Student: The target is an ASCH domain-containing protein from Candidatus Pacearchaeota archaeon: MSESILRFAKGYKESIERGEKKITIRKGIVKDIFPYSLQRTNLGFLLKIKSVLYTTFGRVPISDYKDDGFKTHIELMQKMGEFYTDVVLEDMCTVIRFEKGG

The starting antibody Fv, numbered sequentially along each chain, is: VH: QVQLVQSGSELKKPGASVKVSCKASGYTRTGYKINWVRQAPGQGLEWMGWIWNSIGKPTYAQGFTGRFVFSLDTSVSTAYLQISSLKAEDTAVYYCARLNILIDDEGDPVRRMDVWGQGTTVTVSS VL: DIQMTQSPSTLSASVGDRVTITCRASQSIDSLVAWYQQKPGKAPKLLIYKASTLQSGVPSRFSGSGSGTEFTLTISSLQPDDFATYYCQQTENDKGTFGQGTKLEIK

Computed backbone of the complex, before any changes:
Amino acid sequence: MSESILRFAKGYKESIERGEKKITIRKGIVKDIFPYSLQRTNLGFLLKIKSVLYTTFGRVPISDYKDDGFKTHIELMQKMGEFYTDVVLEDMCTVIRFEKGG
Amino acid sequence: QVQLVQSGSELKKPGASVKVSCKASGYTRTGYKINWVRQAPGQGLEWMGWIWNSIGKPTYAQGFTGRFVFSLDTSVSTAYLQISSLKAEDTAVYYCARLNILIDDEGDPVRRMDVWGQGTTVTVSS
Amino acid sequence: DIQMTQSPSTLSASVGDRVTITCRASQSIDSLVAWYQQKPGKAPKLLIYKASTLQSGVPSRFSGSGSGTEFTLTISSLQPDDFATYYCQQTENDKGTFGQGTKLEIK
């Protein structure tokens, strides 16, 4: 189990609990989250990590951002702009797939 | 340290156009949102909208969807506000400001305009 | 859009006074409000964000409180440098609208 806490805005709690939100895309390289591990969150439950992909925002696979509810890379970037002061398509990101654990 | 430096004051006649620049210095990235804020003489701050390179399309507040055009030249880290068909009511100080976002301990974004340009006075008179 | 309403529009006070400026949001914004100070001819200066967190370098006589729809900025003991206009701003989203301002004048 990772010692770090993966933080989500409060509005995501129910959608994660229902299995509707199953991906998070983070700016930078998240090194302490591993496939097939249990990950602590600020939402009062654990996540079971399915996969971790390092890429750039502009190269996030279509299936990944569509599974996260975005129709286009532009929609993905609009959401990233809600969380990051400074973010461009060329920035590295970490695509984390998960499900509610235990 | 990021600074926003704006172009100098402008005196214009009704019907003319003006283009105000806002150059980021001490920082070369343009992945942040530049907001424009208007302040008419003796009046309060009025948010006009923002432009952001990463989606290529500006966002305008209600009431600013016509004669006001935001643009960005990333090669010189400069945002622009262009106002066409100037009216006396456009007389104001125009500020640019950076939106800064901090993720709090609960995972929520916390927004603030932490860096402001010095303002550009546009005066429109007959 | 979220509208912010400040009161009072003008406040007269003396050095040493405790003053309170209020801001009301048209809908709940949790604690997502920022406060700015503006002196004549100058750009606004950030004082407080997330309702109660002081920006670095802001004197401790400034404080903020509130959540939901009601927010306050308090100056515990006015100094000559504090006579200015104060603005709240909703920061729940990136369309950050301002209150109309409160001018704090010397009595």

Tutor: Every structure and binding effect discussed here is computed rather than measured.

Student: Heavy-chain Arg29, in CDR-H1, forms salt bridges with target Asp86 and Asp91, though it lies near target Lys27. What does R29A do?

Tutor: Predicted binding is weaker. Alanine makes no lasting contact, and heavy-chain Tyr27 loses hold of target Asp86. Pairing with the aspartates probably outweighs repulsion from the lysine.

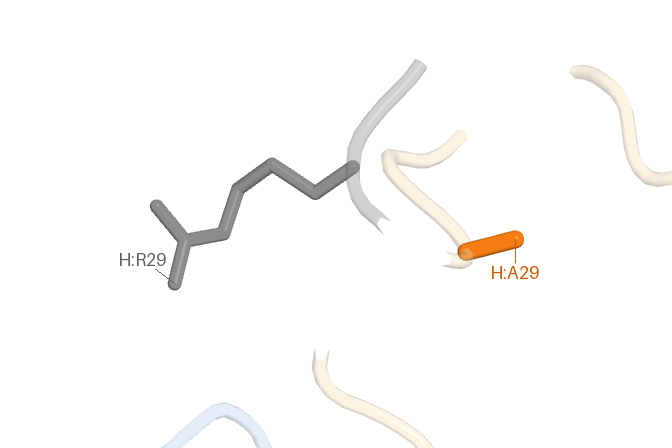
Heavy-chain R29A, with the old side chain gray and the new orange; target residues, blue elsewhere, are too distant to appear. In every panel, a dashed line is a polar contact in that particular model; some don't hold up in repeat predictions, and the text doesn't count them.

Student: In CDR-H3, heavy-chain Ile101 rests against target residues Glu82 to Thr85, and heavy-chain Asp105 hydrogen-bonds through its backbone to target Arg7. What about I101L+D105E?

Tutor: Computed binding drops sharply. No reliable pose emerges, so contacts cannot explain why.

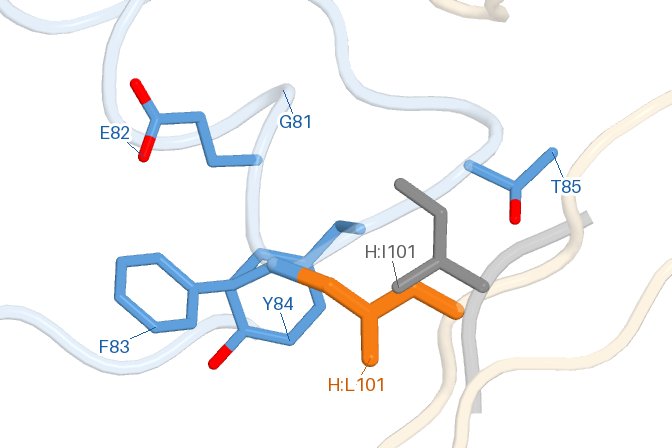
Heavy-chain I101L beside target Gly81 to Thr85.

Student: Next is heavy-chain W52F+K57V+D108N. In CDR-H2, Trp52 lies against target Met77, Gly81 and Val87, while Lys57 has no steady partner. Asp108 makes a salt bridge and a backbone hydrogen bond with target Lys10.

Tutor: This ranks higher and becomes the running best. Phe52 meets target Gln78, Gly81 and Val87, Val57 brushes target Ile74 and Gln78, and Asn108 only grazes target Ala9 and Lys10. Smaller nonpolar groups may suit the target's helix, but no mutation can be credited alone.

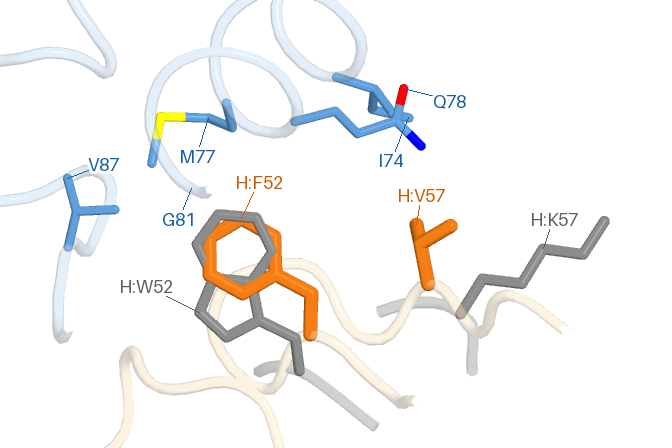
Heavy-chain W52F and K57V with target Ile74, Met77, Gln78, Gly81 and Val87.

Student: And heavy-chain I101H+D105L+R111P? Ile101 and Asp105 sit as before, and Arg111 skims target Glu82.

Tutor: Predicted affinity is much lower, with no trustworthy pose. Polar histidine could disrupt packing, or proline could distort CDR-H3.

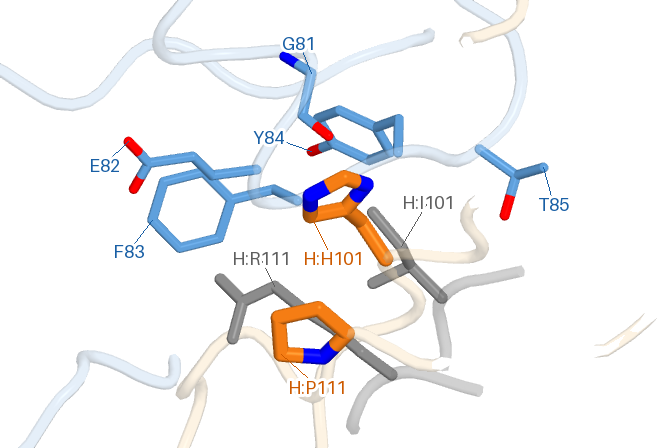
Heavy-chain I101H and R111P beside target Gly81 to Thr85.

Student: Heavy-chain Tyr27 hydrogen-bonds to target Asp86, and light-chain Asp94 sits near the like-charged target Glu82. How does Y27F+D94E fare?

Tutor: Computed binding is about unchanged, and the running best stays. Phenylalanine loses the bond, and glutamate keeps the repulsion. New hydrogen bonds from heavy-chain Lys33 and Asn100 to target Tyr84 and Thr85 may compensate.

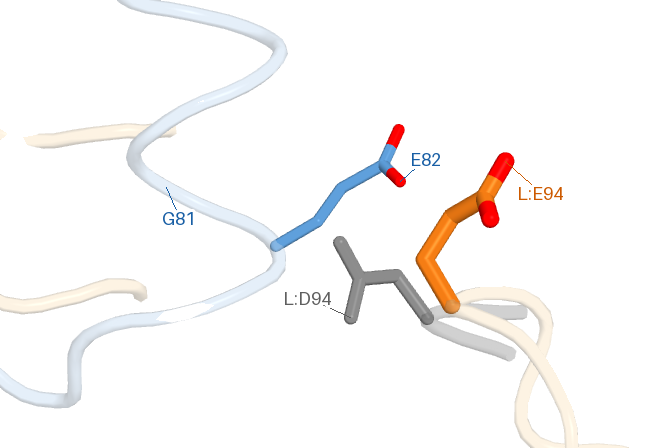
Light-chain D94E with target Gly81 and Glu82.

Student: What about D105E+D94T, changing heavy-chain Asp105 by target Arg7 and light-chain Asp94 by target Glu82?

Tutor: It ranks about level and is not kept. Threonine packs against Glu82 without repulsion, and glutamate retains the bond to Arg7, which needs only its backbone. That tolerance points to I101L as the likelier problem in I101L+D105E.

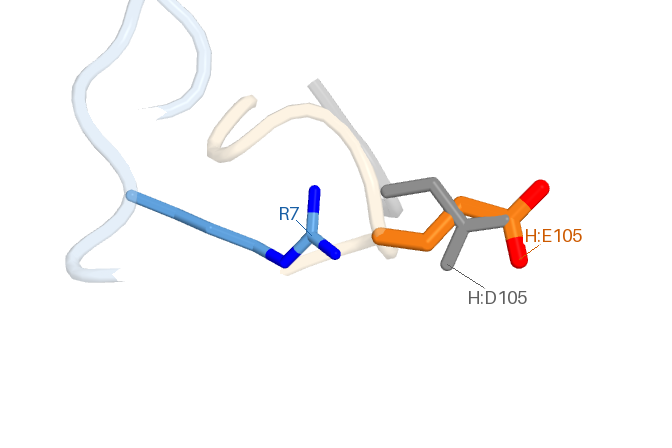
Heavy-chain D105E with target Arg7.

Student: Heavy-chain Tyr32 lightly touches target Thr85 and Asp86, and heavy-chain Gly107 skims target Arg7 to Ala9, Asn42 and Phe83. What does Y32K+G107D give?

Tutor: Predicted binding is far weaker, and the pose is too uncertain to interpret. Glycine may allow a close approach that a side chain obstructs, though Y32K could also be responsible.

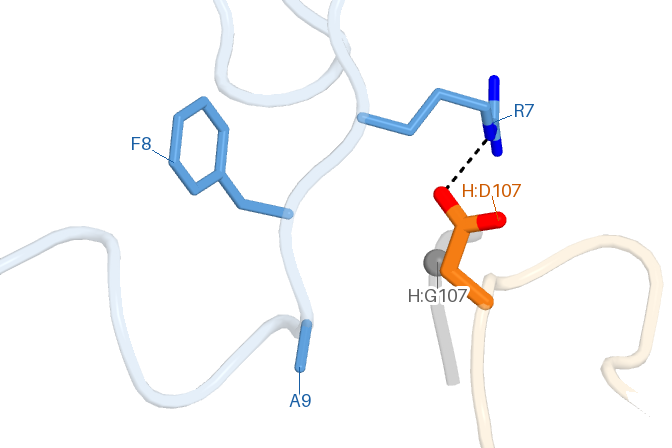
Heavy-chain G107D with target Arg7, Phe8 and Ala9.

Student: What if heavy-chain Tyr27, bonded to target Asp86, changes alone, as Y27W?

Tutor: That is expected to reduce affinity. Tryptophan finds no stable contact. Phenylalanine also loses the bond, in a mutant that ranks level, so the larger ring may be the difficulty.

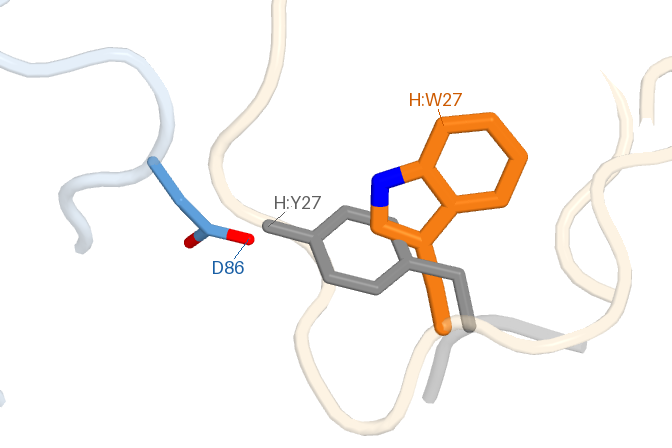
Heavy-chain Y27W with target Asp86.

Student: Light-chain Glu92, in CDR-L3, has no regular target contact. What happens with E92D?

Tutor: Computed binding goes up, making this the running best. Aspartate forms a salt bridge with target Lys10. The charge is the same, so the shorter side chain presumably positions it better.

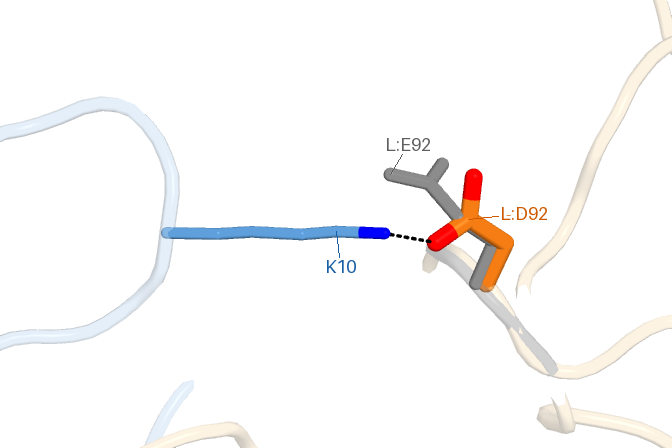
Light-chain E92D with target Lys10.

Student: Now heavy-chain Y32H+I103P+G107I. Tyr32 and Gly107 touch the target lightly, as before, and Ile103 leans on target Phe83.

Tutor: It ranks far lower. His32 changes little, Pro103 leaves Phe83, and Ile107 presses against target Arg7 to Ala9. Heavy-chain Glu106 and Asn108 lose hydrogen bonds to target Asn42 and Lys10, suggesting that CDR-H3 shifts despite the added packing.

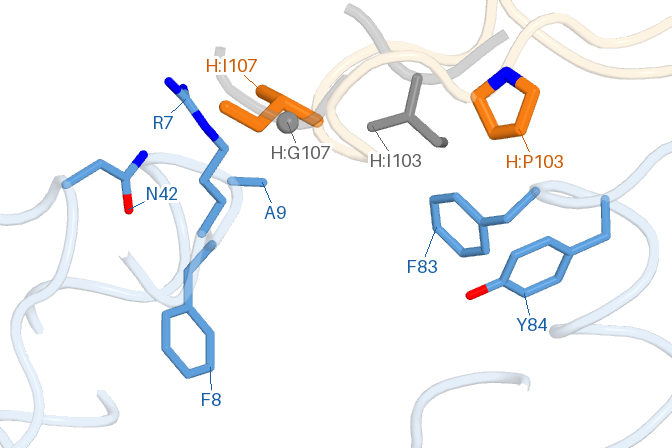
Heavy-chain G107I and I103P with target Arg7 to Ala9, Asn42, Phe83 and Tyr84.

Student: Heavy-chain Ile55 contacts target Ile74 and Met77, heavy-chain Ile103 target Phe83, and light-chain Asp92 target Lys10. What about I55V+I103Q+D92K?

Tutor: Predicted affinity is much lower. Valine keeps only Met77, glutamine trades packing for a hydrogen bond to Phe83's backbone, and lysine cannot pair with the positive Lys10. Each could contribute.

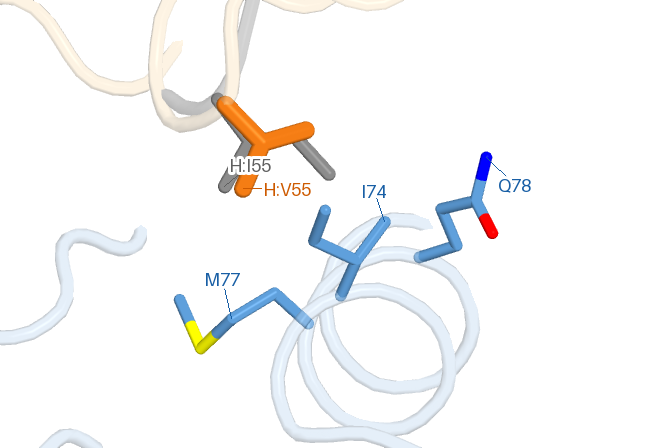
Heavy-chain I55V with target Ile74, Met77 and Gln78.

Student: And heavy-chain T30Y+V57S+N100S? Thr30 grazes target Asp86 and Val88, Val57 target Ile74 and Gln78, and Asn100 target Thr85.

Tutor: Computed binding goes down. Tyr30 and Ser57 lose contact, while Ser100 still brushes Thr85. Heavy-chain Phe52 slips off target Gln78, but packing appears elsewhere, leaving the cause unclear.

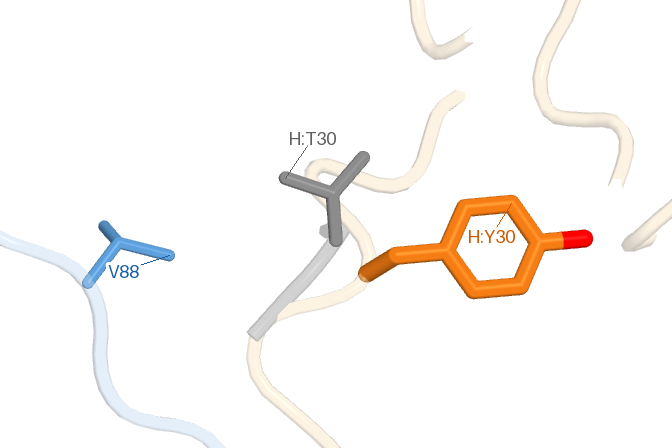
Heavy-chain T30Y with target Val88.

Student: Heavy-chain Val57 just reaches target Ile74 and Gln78, and light-chain Leu32, in CDR-L1, just reaches target Lys10. How does V57I+L32F do?

Tutor: Predicted binding is stronger, and this becomes the running best. Isoleucine still touches lightly, but phenylalanine packs against Lys10, as does light-chain Asp30, and heavy-chain Ile55 gains target Gln78. An aromatic face suits lysine's long, positively tipped side chain, though neither mutation is isolated.

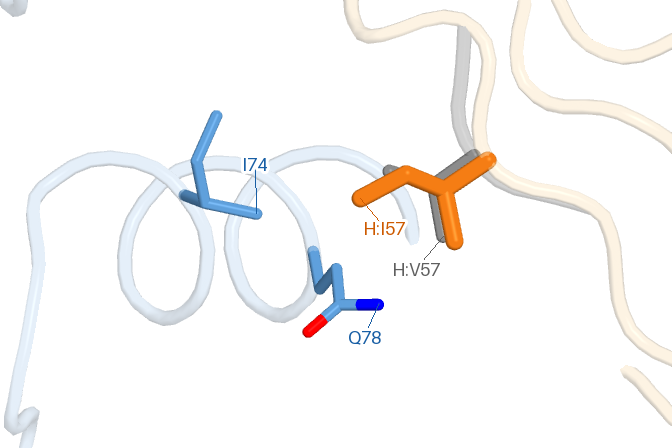
Heavy-chain V57I with target Ile74 and Gln78.

Student: Heavy-chain Ile55 now nestles against target Ile74, Met77 and Gln78. What does I55Y do?

Tutor: It ranks lower. Tyrosine trades Gln78 for packing and a backbone hydrogen bond at target Leu89, while heavy-chain Ser54 loses its bond to target Val87's backbone. The ring may displace its neighbor.

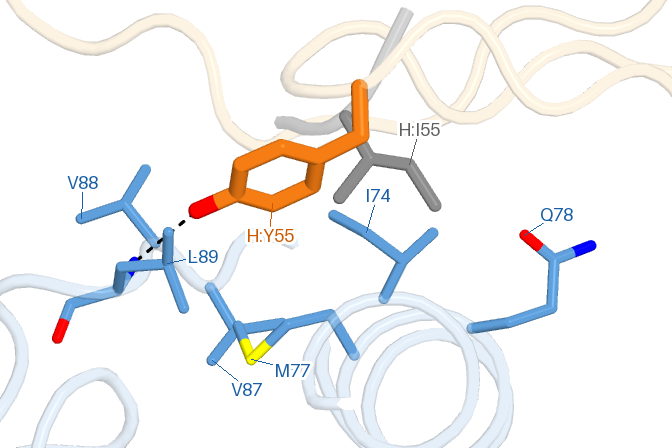
Heavy-chain I55Y with target Ile74, Met77, Gln78 and Val87 to Leu89.

Student: And I55Y+S31T, replacing that same isoleucine along with light-chain Ser31, which has no steady contact?

Tutor: Predicted affinity is again lower than for the running best. Threonine stays off the target, tyrosine sits as before, and heavy-chain Ser54 again loses its bond, supporting the same explanation.

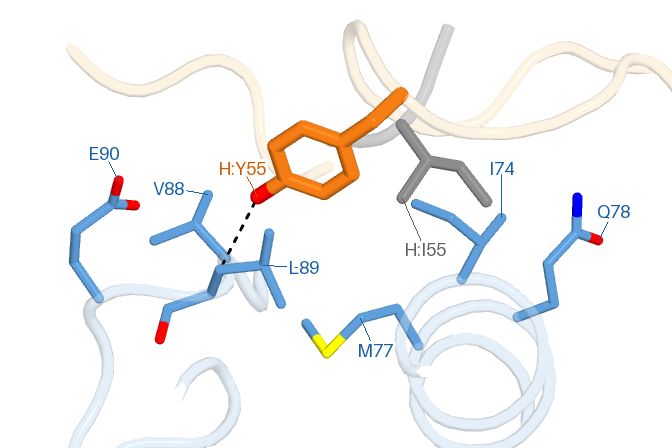
Heavy-chain I55Y with target Ile74, Met77, Gln78 and Val88 to Glu90.

Student: Heavy-chain Ile101 packs along target Glu82 to Thr85, with its backbone bonded to Thr85. What about I101A?

Tutor: Computed binding falls steeply. Backbone bonding survives, but the packing disappears, and heavy-chain Lys33 loses its bond to target Gly81. Taken with the leucine and histidine mutants, this suggests that isoleucine's shape matters as well as its bulk.

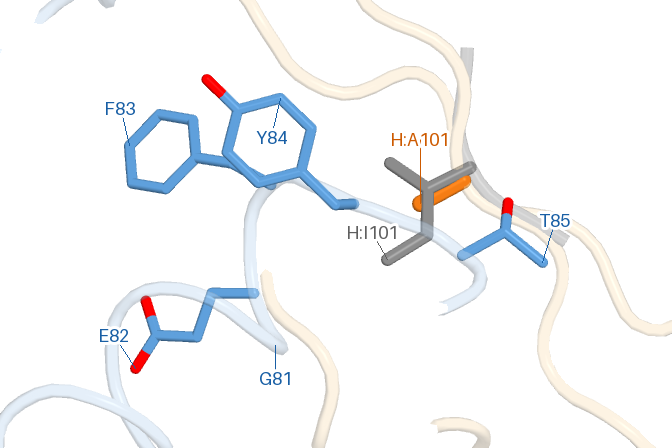
Heavy-chain I101A beside target Gly81 to Thr85.

Student: Heavy-chain Pro109 rests on target Phe83, heavy-chain Arg111 bonds to target Glu82's backbone, and light-chain Asp92 pairs with target Lys10. What does P109V+R111K+D92E give?

Tutor: It is expected to reduce affinity greatly. Valine keeps Phe83, but lysine loses the hydrogen bond and glutamate the salt bridge. Heavy-chain Asn108 also loses its hold on target Ala9 and Lys10. Undoing E92D probably accounts for part of the drop.

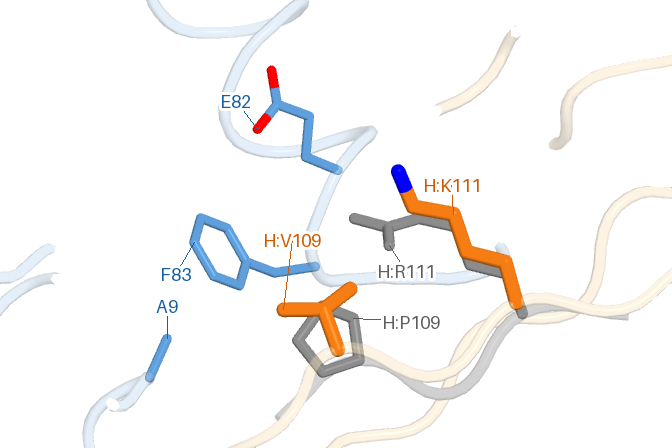
Heavy-chain P109V and R111K with target Ala9, Glu82 and Phe83.

Student: Which design ranks highest overall?

Tutor: The one carrying heavy-chain W52F+K57I+D108N and light-chain L32F+E92D: VH: QVQLVQSGSELKKPGASVKVSCKASGYTRTGYKINWVRQAPGQGLEWMGWIFNSIGIPTYAQGFTGRFVFSLDTSVSTAYLQISSLKAEDTAVYYCARLNILIDDEGNPVRRMDVWGQGTTVTVSS VL: DIQMTQSPSTLSASVGDRVTITCRASQSIDSFVAWYQQKPGKAPKLLIYKASTLQSGVPSRFSGSGSGTEFTLTISSLQPDDFATYYCQQTDNDKGTFGQGTKLEIK

Its predicted binding is far stronger than at the start, with moderate confidence in the modelled interface.

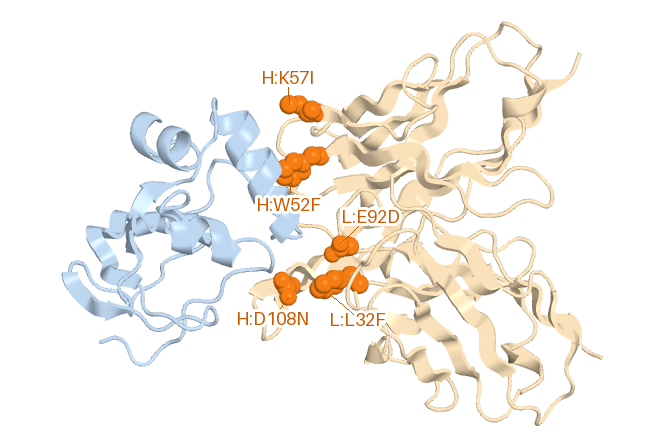
The final complex, target pale blue and binder pale orange, with side chains that differ from the start as orange spheres.

Student: What does this target want from a binder?

Tutor: The predictions favor nonpolar packing along target Glu82 to Thr85, above all from heavy-chain Ile101, with heavy-chain Ile103 and Pro109 against target Phe83. Near target Ile74 to Gly81, they favor heavy-chain Phe52, Ile55 and Ile57, with heavy-chain Ser54 bonded to target Val87.

Charges should complement the target's: heavy-chain Arg29 for target Asp86 and Asp91, and light-chain Asp92 for target Lys10, with aromatic light-chain Phe32 alongside.

They disfavor shrinking heavy-chain Arg29 or Ile101 to alanine, tryptophan at heavy-chain 27, tyrosine at heavy-chain 55, and glutamate at light-chain 92. Replacing heavy-chain Ile103 or Gly107 also looks risky, although that evidence comes only from combined mutations.